Designing a minibinder against a TlpA family protein disulfide reductase

The starting design is a 90-residue minibinder that lays its first strand and third helix against a TlpA family protein disulfide reductase from Gammaproteobacteria.

Target: MTRRRLPRSLALLALILLLSACGKDKPVSLASGDTLDWADLEGQWLAVNYWAEWCKPCYEEIPELNALDRDPAVTVLGVNYDSLEGDELNAVIRKMGINFPNLIHSPAPRFGWNHPVGLPATFLVNPAGEVVEARFGPQTRNELLTVIQASSEGWE

Starting design: DEDDYDYYFQLDGFLAELLRERGYSPEEIERELNELAEELRERGFSVYIEVEYDEDDDEYYYYFYYGEEDRGKYEEINRYFEEFFRELLR

In silico complex, binder last:
């Protein structure tokens, strides 16, 4: 049997590279097929919103979150609670009228929050990458902007 | 007073479904959730649970209502629900 084996040094190096890239430099895959670099999101306020097709109160906030995403102060990122993929995910995004970008994978491991027990759930992340607010229930554009403004005052 | 509870979320229906597979009736699940809500009220939360039966789906939906004073308490509320389901599903 002359099947060539990957050298142990190459396998170890590949493992080290995977671990080194795991939490910091990986591009973020979006439902649209685009990617985002986490580095390009640094220095911005993020509103991370968990939603599902079965979530009746999620429908109440979607127009407000669409409006928030158009505000240059904030980037809105959606996360489907049911981990839908591909065409099924995008069909539900269209059905619900979601216009903001959607992550394929939950960013909870990156930011350290626990999986929500109910929906909708919205997390505000400041420009330093810190979670400053976590809320259950429908949000409005103005409520979230008020939190952002209050969190920015007093430290300039 | 229900008029004082302006905020709410829908509990993950999959968790209730797992309890039903363990033999909990919808009425038993509602009773257990109301006991959790009472425990939270003893700790100073202004909360209650509402159950909706959807005839078209033949499904029960569970809503947790809370007041303005509890809006920033995601981690506490989430943890109480996590422990609640962990104990019942044990």

All structures and binding effects described here are predicted by computation, and none is measured.

The binder's first strand and the loop after it form backbone hydrogen bonds with the target's L119 and V117, and reach its W54, P57 and Y81. The binder's third helix covers the target's V117 and F136, while acidic residues on its second strand meet the target's K56. Replacements are always in the binder, and each variant is built on and compared with the best design so far, initially the starting design.

1. In the binder's first strand, F9 rests on the target's G118 and F136. Q10 lies against the target's W54 and P57, hydrogen-bonds to the backbone of W54 and K56, and pairs backbone to backbone with L119. What does F9L+Q10L do? Result: Predicted affinity falls sharply. L9 takes over the L119 pairing and the packing on W54 and P57, while L10 only grazes V117 and G118. The binder's Y8 also loses its hydrogen bond to the target's E60. The strand appears to slip by one residue, perhaps because leucine cannot make glutamine's side-chain hydrogen bonds.

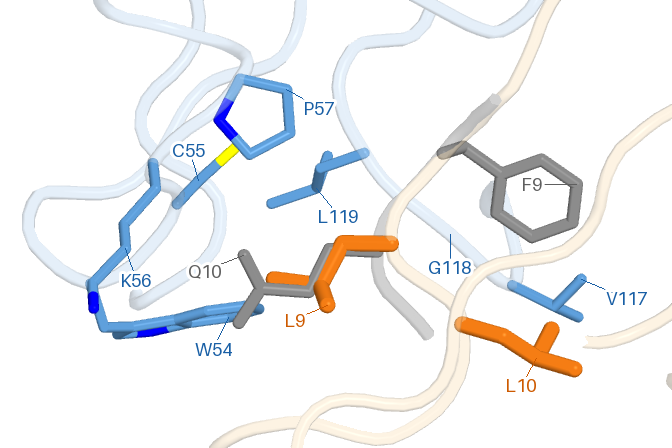
F9L+Q10L near the target's W54, P57, G118 and L119, with old side chains gray, new ones orange and target residues blue. Dashes in these pictures mark polar contacts in a single prediction; the discussion ignores those that don't recur across predictions.

2. Binder A16, in the first helix, has no lasting target contact. N78, in the third, hydrogen-bonds to the backbone of the target's H115 and V117 and touches V117 and F136. How does A16I+N78Q fare? Result: It outperforms the starting design in silico and becomes the best design so far. Q78 keeps the hydrogen bonds and also reaches P116. The binder's E82 gains a hydrogen bond to the target's N114, while binder Y74 loses its own. The longer amide may fit this loop better, although I16, still out of contact, could contribute through the binder's fold.

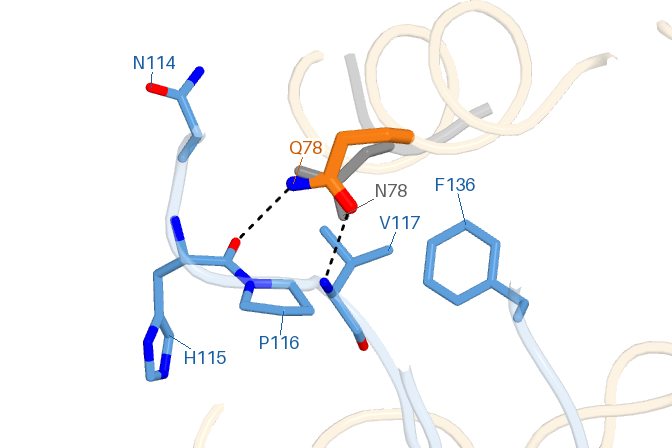
N78Q beside the target's H115, P116, V117 and F136.

3. The binder's loop residue D12 touches and hydrogen-bonds to the target's Y81, and pairs with the backbone of V117. Q78 holds the target's H115 to V117 stretch. What follows from D12N+Q78E? Result: The variant is a far poorer predicted binder. N12 keeps the aspartate's contacts, but E78 loses its hydrogen bonds and hardly meets the target, and binder I77 leaves the target's F136. Position 78 is the likelier cause, since glutamate, unlike an amide, cannot donate a hydrogen bond to a backbone carbonyl.

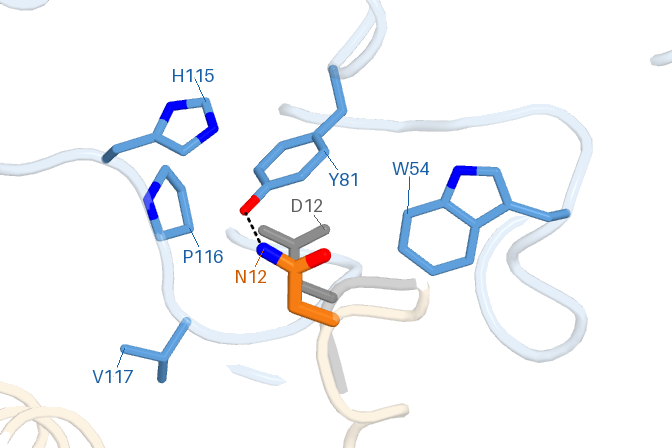
D12N with the target's W54, Y81 and V117.

4. Binder Y8 lies across the target's P57, E60 and P138 and hydrogen-bonds to E60, while Q10 engages W54, K56 and P57. Is Y8Q+Q10S expected to help or hurt? Result: It is expected to hurt. Q8 touches only P57, and S10 retains only the backbone pairing with L119. The binder's Y61 moves from the target's K56 to W54. Both new side chains are smaller, so lost packing and hydrogen bonds probably account for the decline.

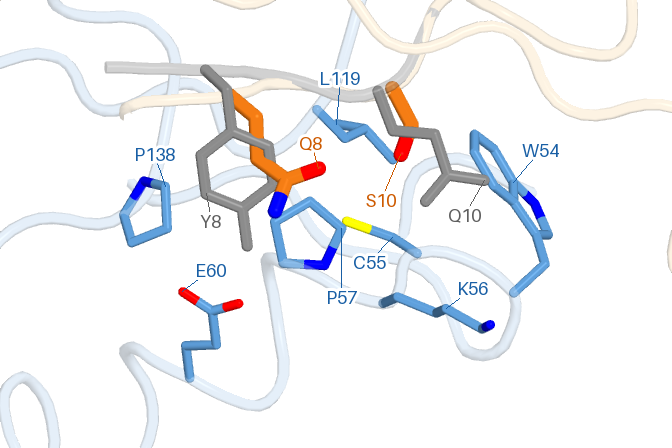
Y8Q+Q10S facing the target's W54, K56, P57, E60 and P138.

5. Binder Y8 hydrogen-bonds to the target's E60, and E52, on the second strand, forms a salt bridge with the target's K56. What happens with Y8F+E52R? Result: Predicted affinity stays about level, and the variant is not kept. F8 touches only P57 and R52 has no settled contact, but the binder's D57 now forms a salt bridge with K56. This substitute may offset the loss, and the hydrogen bond to E60 looks dispensable here.

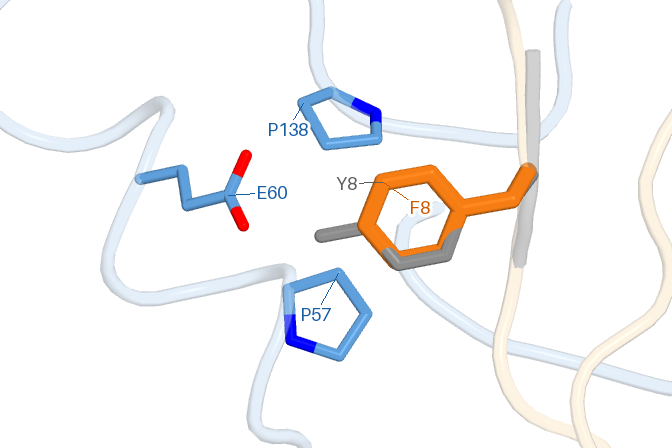
Y8F near the target's P57, E60 and P138.

6. On the binder's third helix, Q78 hydrogen-bonds to the target's backbone and F81 leans on the target's V117. How does Q78F+F81Y compare? Result: It underperforms badly in silico. Both new rings touch V117, and F78 also touches F136, but the backbone hydrogen bonds are gone. Binder I77 loses F136, and binder R71 switches its salt bridge from the target's E143 to E133. A bulky ring with no polar group probably cannot stand in for the amide at 78, though the added hydroxyl at 81 may share the blame.

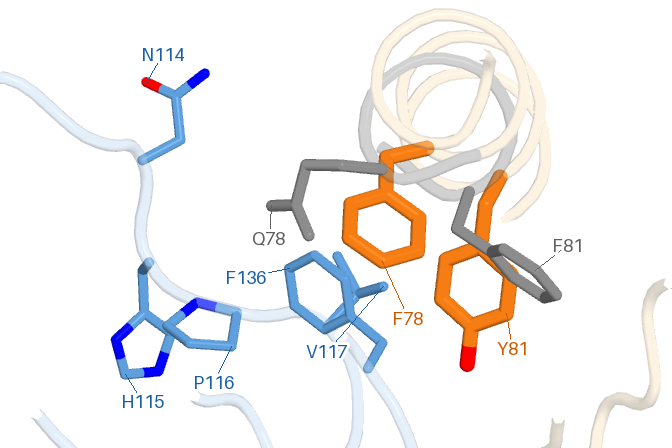
Q78F+F81Y against the target's H115, P116, V117 and F136.

7. Binder L11, in the first strand, only brushes the target's W54, V117 and G118. Y74, in the third helix, sits against the target's F123, A134, R135 and F136. What is the effect of L11I+Y74L? Result: Predicted affinity falls a long way. I11 is as peripheral as the leucine, while L74 keeps R135 and F136 but no longer reaches F123 or A134. The long, flat tyrosine seems to fill a largely hydrophobic patch that leucine cannot span, although an effect of I11 is not excluded.

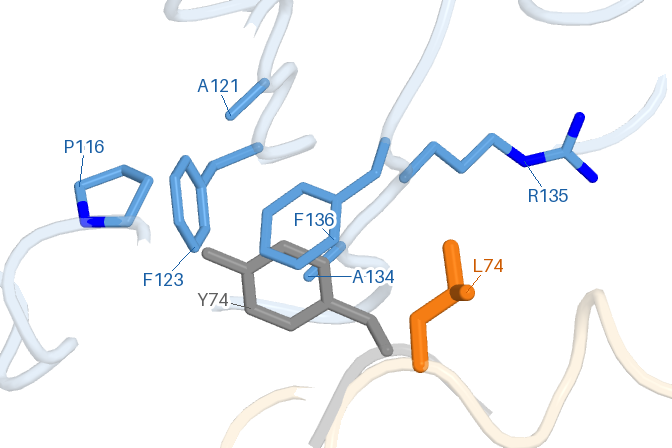
Y74L beside the target's F123, A134, R135 and F136.

8. Binder D12 bonds to the target's Y81 and V117, and binder D54, on the second strand, forms a salt bridge with the target's K56. What comes of lengthening both with D12E+D54E? Result: The variant is a poorer predicted binder. E54 keeps the salt bridge, but E12 loses both Y81 and the backbone pairing with V117, and merely skims the target's W54. The charge is unchanged, which suggests that the extra carbon fits poorly at position 12.

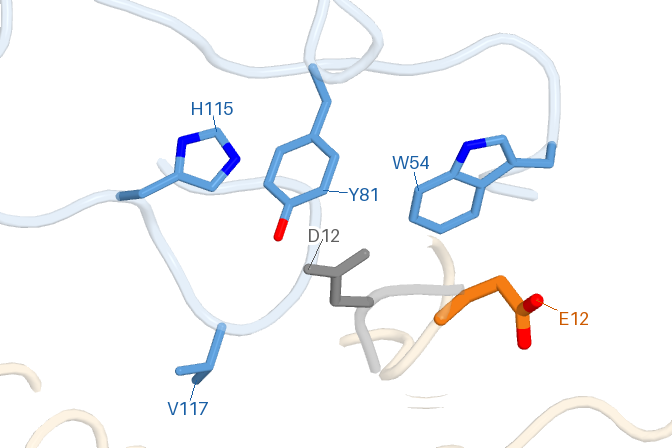
D12E near the target's W54, Y81 and V117.

9. Binder Q10 hydrogen-bonds to the backbone of the target's W54 and K56, and binder D54 pairs with the charge of K56. Where does Q10H+D54E lead? Result: It underperforms in silico. H10 keeps the W54 packing and L119 pairing, but loses P57 and the side-chain hydrogen bonds. E54 now scarcely reaches K56, and binder Y61 loses it too. A rigid ring probably cannot place its polar atoms as glutamine does, though the weakened hold on K56 may also matter.

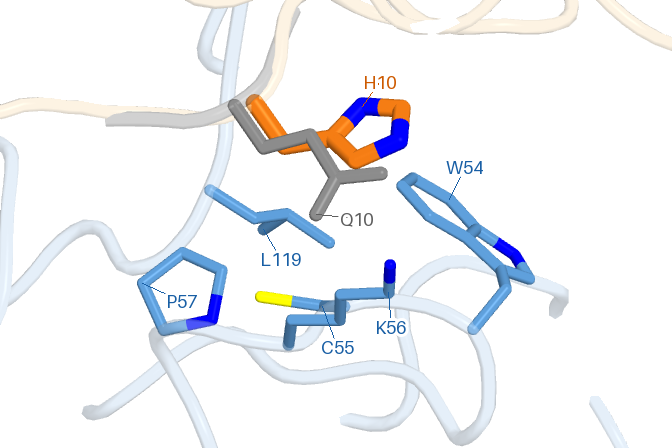
Q10H with the target's W54, K56, P57 and L119.

10. Binder F9 covers the target's G118 and F136. R71, in a binder loop, lies against the target's like-charged R135, hydrogen-bonds to Q139 and forms a salt bridge with E143. What does F9L+R71Q bring? Result: Predicted affinity falls. L9 keeps the phenylalanine's partners, so this replacement need not shift the strand as in variant 1. Q71 retains only R135, while binder Y7 gains a hydrogen bond to E143. Losing arginine's polar links may outweigh any relief from repulsion, and the smaller leucine may also pack less well.

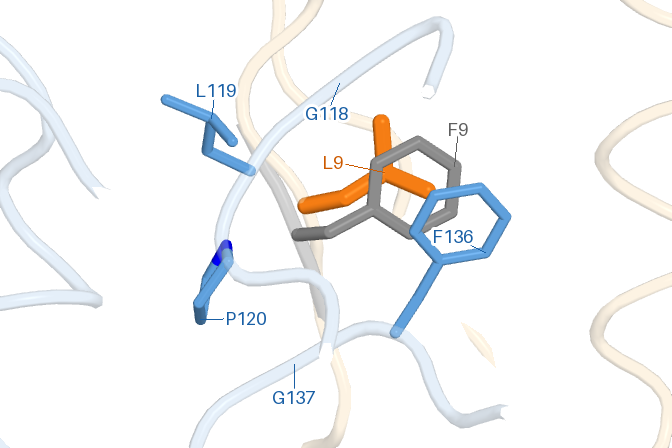
F9L next to the target's G118 and F136.

11. In the binder's first strand, Y7 makes only glancing contact with the target's E143, and Y8 spans P57, E60 and P138. How does Y7E+Y8W perform? Result: It performs about equally in silico and is not carried forward. W8 keeps the packing and adds the target's K56, but lacks the hydrogen bond to E60. Binder Y61 loses K56, and E7 sits near the like-charged E143. Gains and losses may cancel, and position 8 seems to accept different aromatic rings.

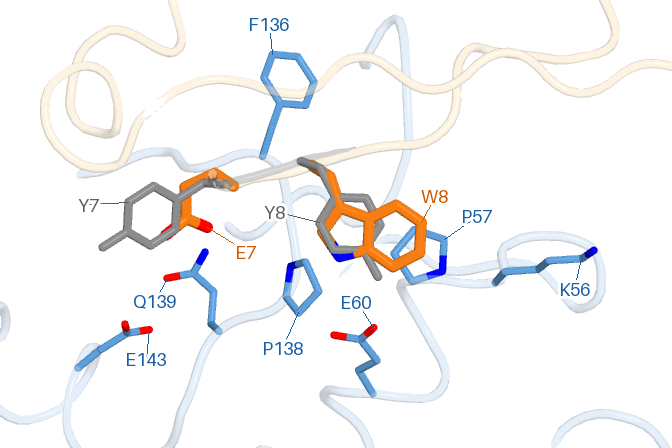
Y7E+Y8W near the target's K56, P57, E60, P138 and E143.

12. On the binder's third helix, E75 has no persistent target contact, and F81 rests on the target's V117. What is expected of E75N+F81L? Result: The variant is a better predicted binder and becomes the best design so far. N75 stays clear of the target and L81 still touches V117, so the contacts do not explain the gain. Leucine may sit more comfortably against the valine, or removing a charge from this acidic binder may help.

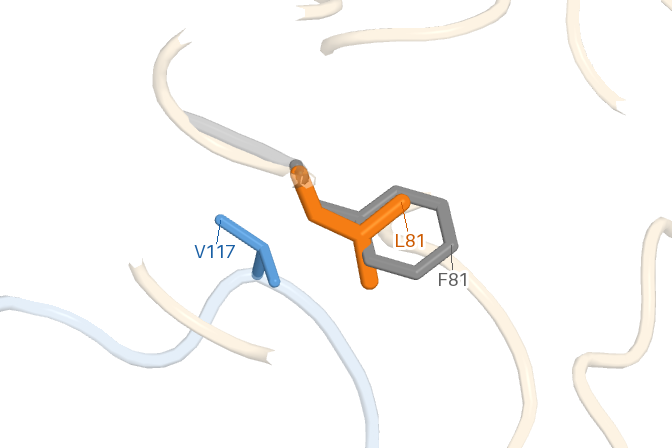
F81L against the target's V117.

13. Binder D12 hydrogen-bonds to the target's Y81 and the backbone of V117, and binder L81 also touches V117. What happens under D12P+L81A? Result: Predicted affinity falls. P12 nestles against the target's W54, Y81 and V117, and binder F14 gains contact with Y81, but position 12 loses its hydrogen bonds. Proline has neither a backbone NH nor a polar side chain, and the new packing apparently does not compensate. A81 still touches V117 but offers less surface, which may add to the cost.

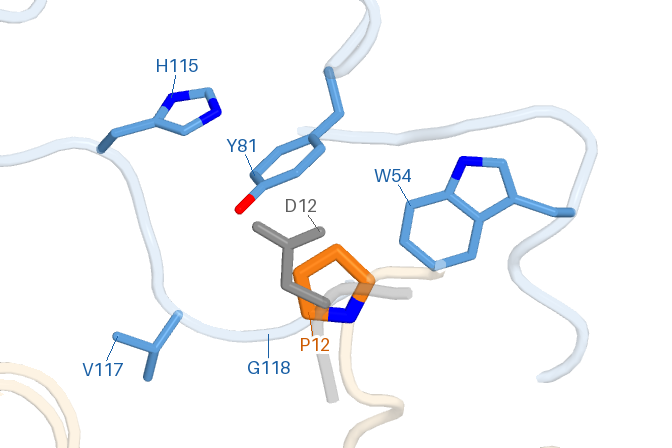
D12P among the target's W54, Y81 and V117.

14. Binder Y7 lightly touches the target's E143, and L11 does the same with W54, V117 and G118. What does Y7F+L11A change? Result: The pair is expected to hurt. Both new residues remain marginal, and binder L15 gains contact with V117, so the interface offers no clear explanation. One possibility is that L11 supports the binder's own fold.

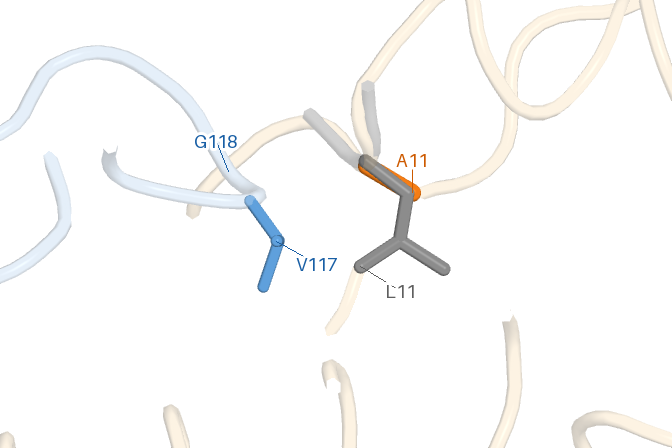
L11A near the target's V117 and G118.

15. Binder Q78 hydrogen-bonds to the backbone of the target's H115 and V117, with L81 on V117 a helical turn away. How does Q78E+L81H do? Result: It underperforms by a wide margin in silico. Both new residues touch V117, but the hydrogen bonds from 78 disappear. Binder Y66 loses the target's F136, and the first strand shifts its contacts toward F136, G137 and V117. The echo of variant 3 points to a need for a hydrogen-bond donor at 78, though the polar H81 may also suit the valine poorly.

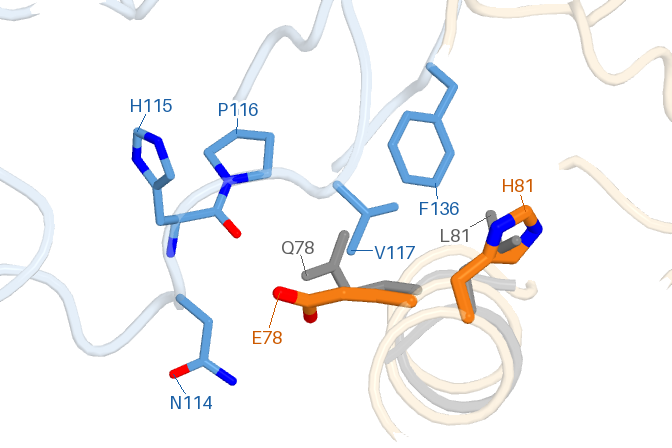
Q78E+L81H beside the target's H115, P116, V117 and F136.

16. Binder Y66, on the third strand, touches the target's F136 and hydrogen-bonds to its backbone. I77, on the third helix, touches the same residue. What is the outcome of Y66V+I77F? Result: The variant is a poorer predicted binder. F77 stays on F136, but V66 falls out of contact. Binder Y7 picks up F136 and G137, while binder Y8 loses P138 and R71 loses its hydrogen bond to Q139. Valine probably lacks the reach and hydroxyl that this site favors, although the larger F77 could also disturb the fit.

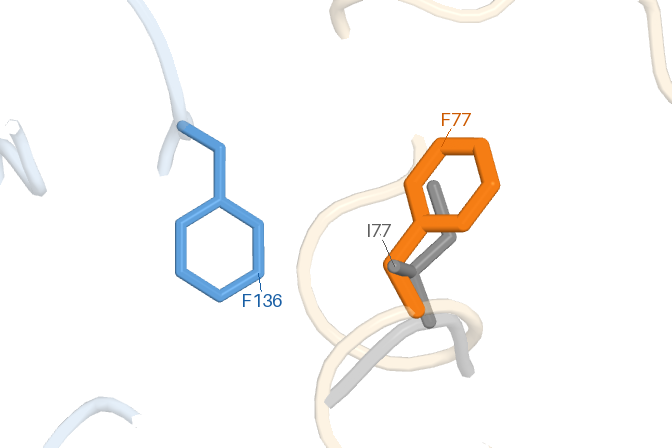
I77F against the target's F136.

The best design overall is variant 12, which carries A16I+N78Q+E75N+F81L. It outperforms the starting design in silico, and its interface is predicted with confidence.

Final design: DEDDYDYYFQLDGFLIELLRERGYSPEEIERELNELAEELRERGFSVYIEVEYDEDDDEYYYYFYYGEEDRGKYNEIQRYLEEFFRELLR

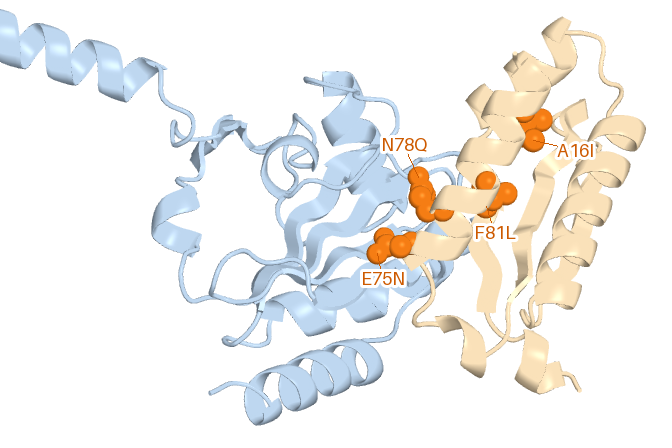
The final complex, with the target pale blue, the binder pale orange and side chains that differ from the start as orange spheres.

Because replacements come in pairs, what this target wants at any one position is an inference. The predictions favor a binder that satisfies the target's exposed backbone: glutamine at binder position 10 for W54 and K56, a short polar residue such as aspartate at 12 for Y81, and a neutral amide, preferably glutamine, at 78 for H115 and V117. Around the target's F136 they favor phenylalanine at 9, tyrosines at 66 and 74 and isoleucine at 77, with leucine at 81 against V117. They also favor an aromatic ring at 8, arginine at 71 and acidic residues near the target's K56. They weigh against glutamate or phenylalanine at 78, leucine at 74, glutamate or proline at 12, and replacements at 10 that give up the amide's hydrogen bonds.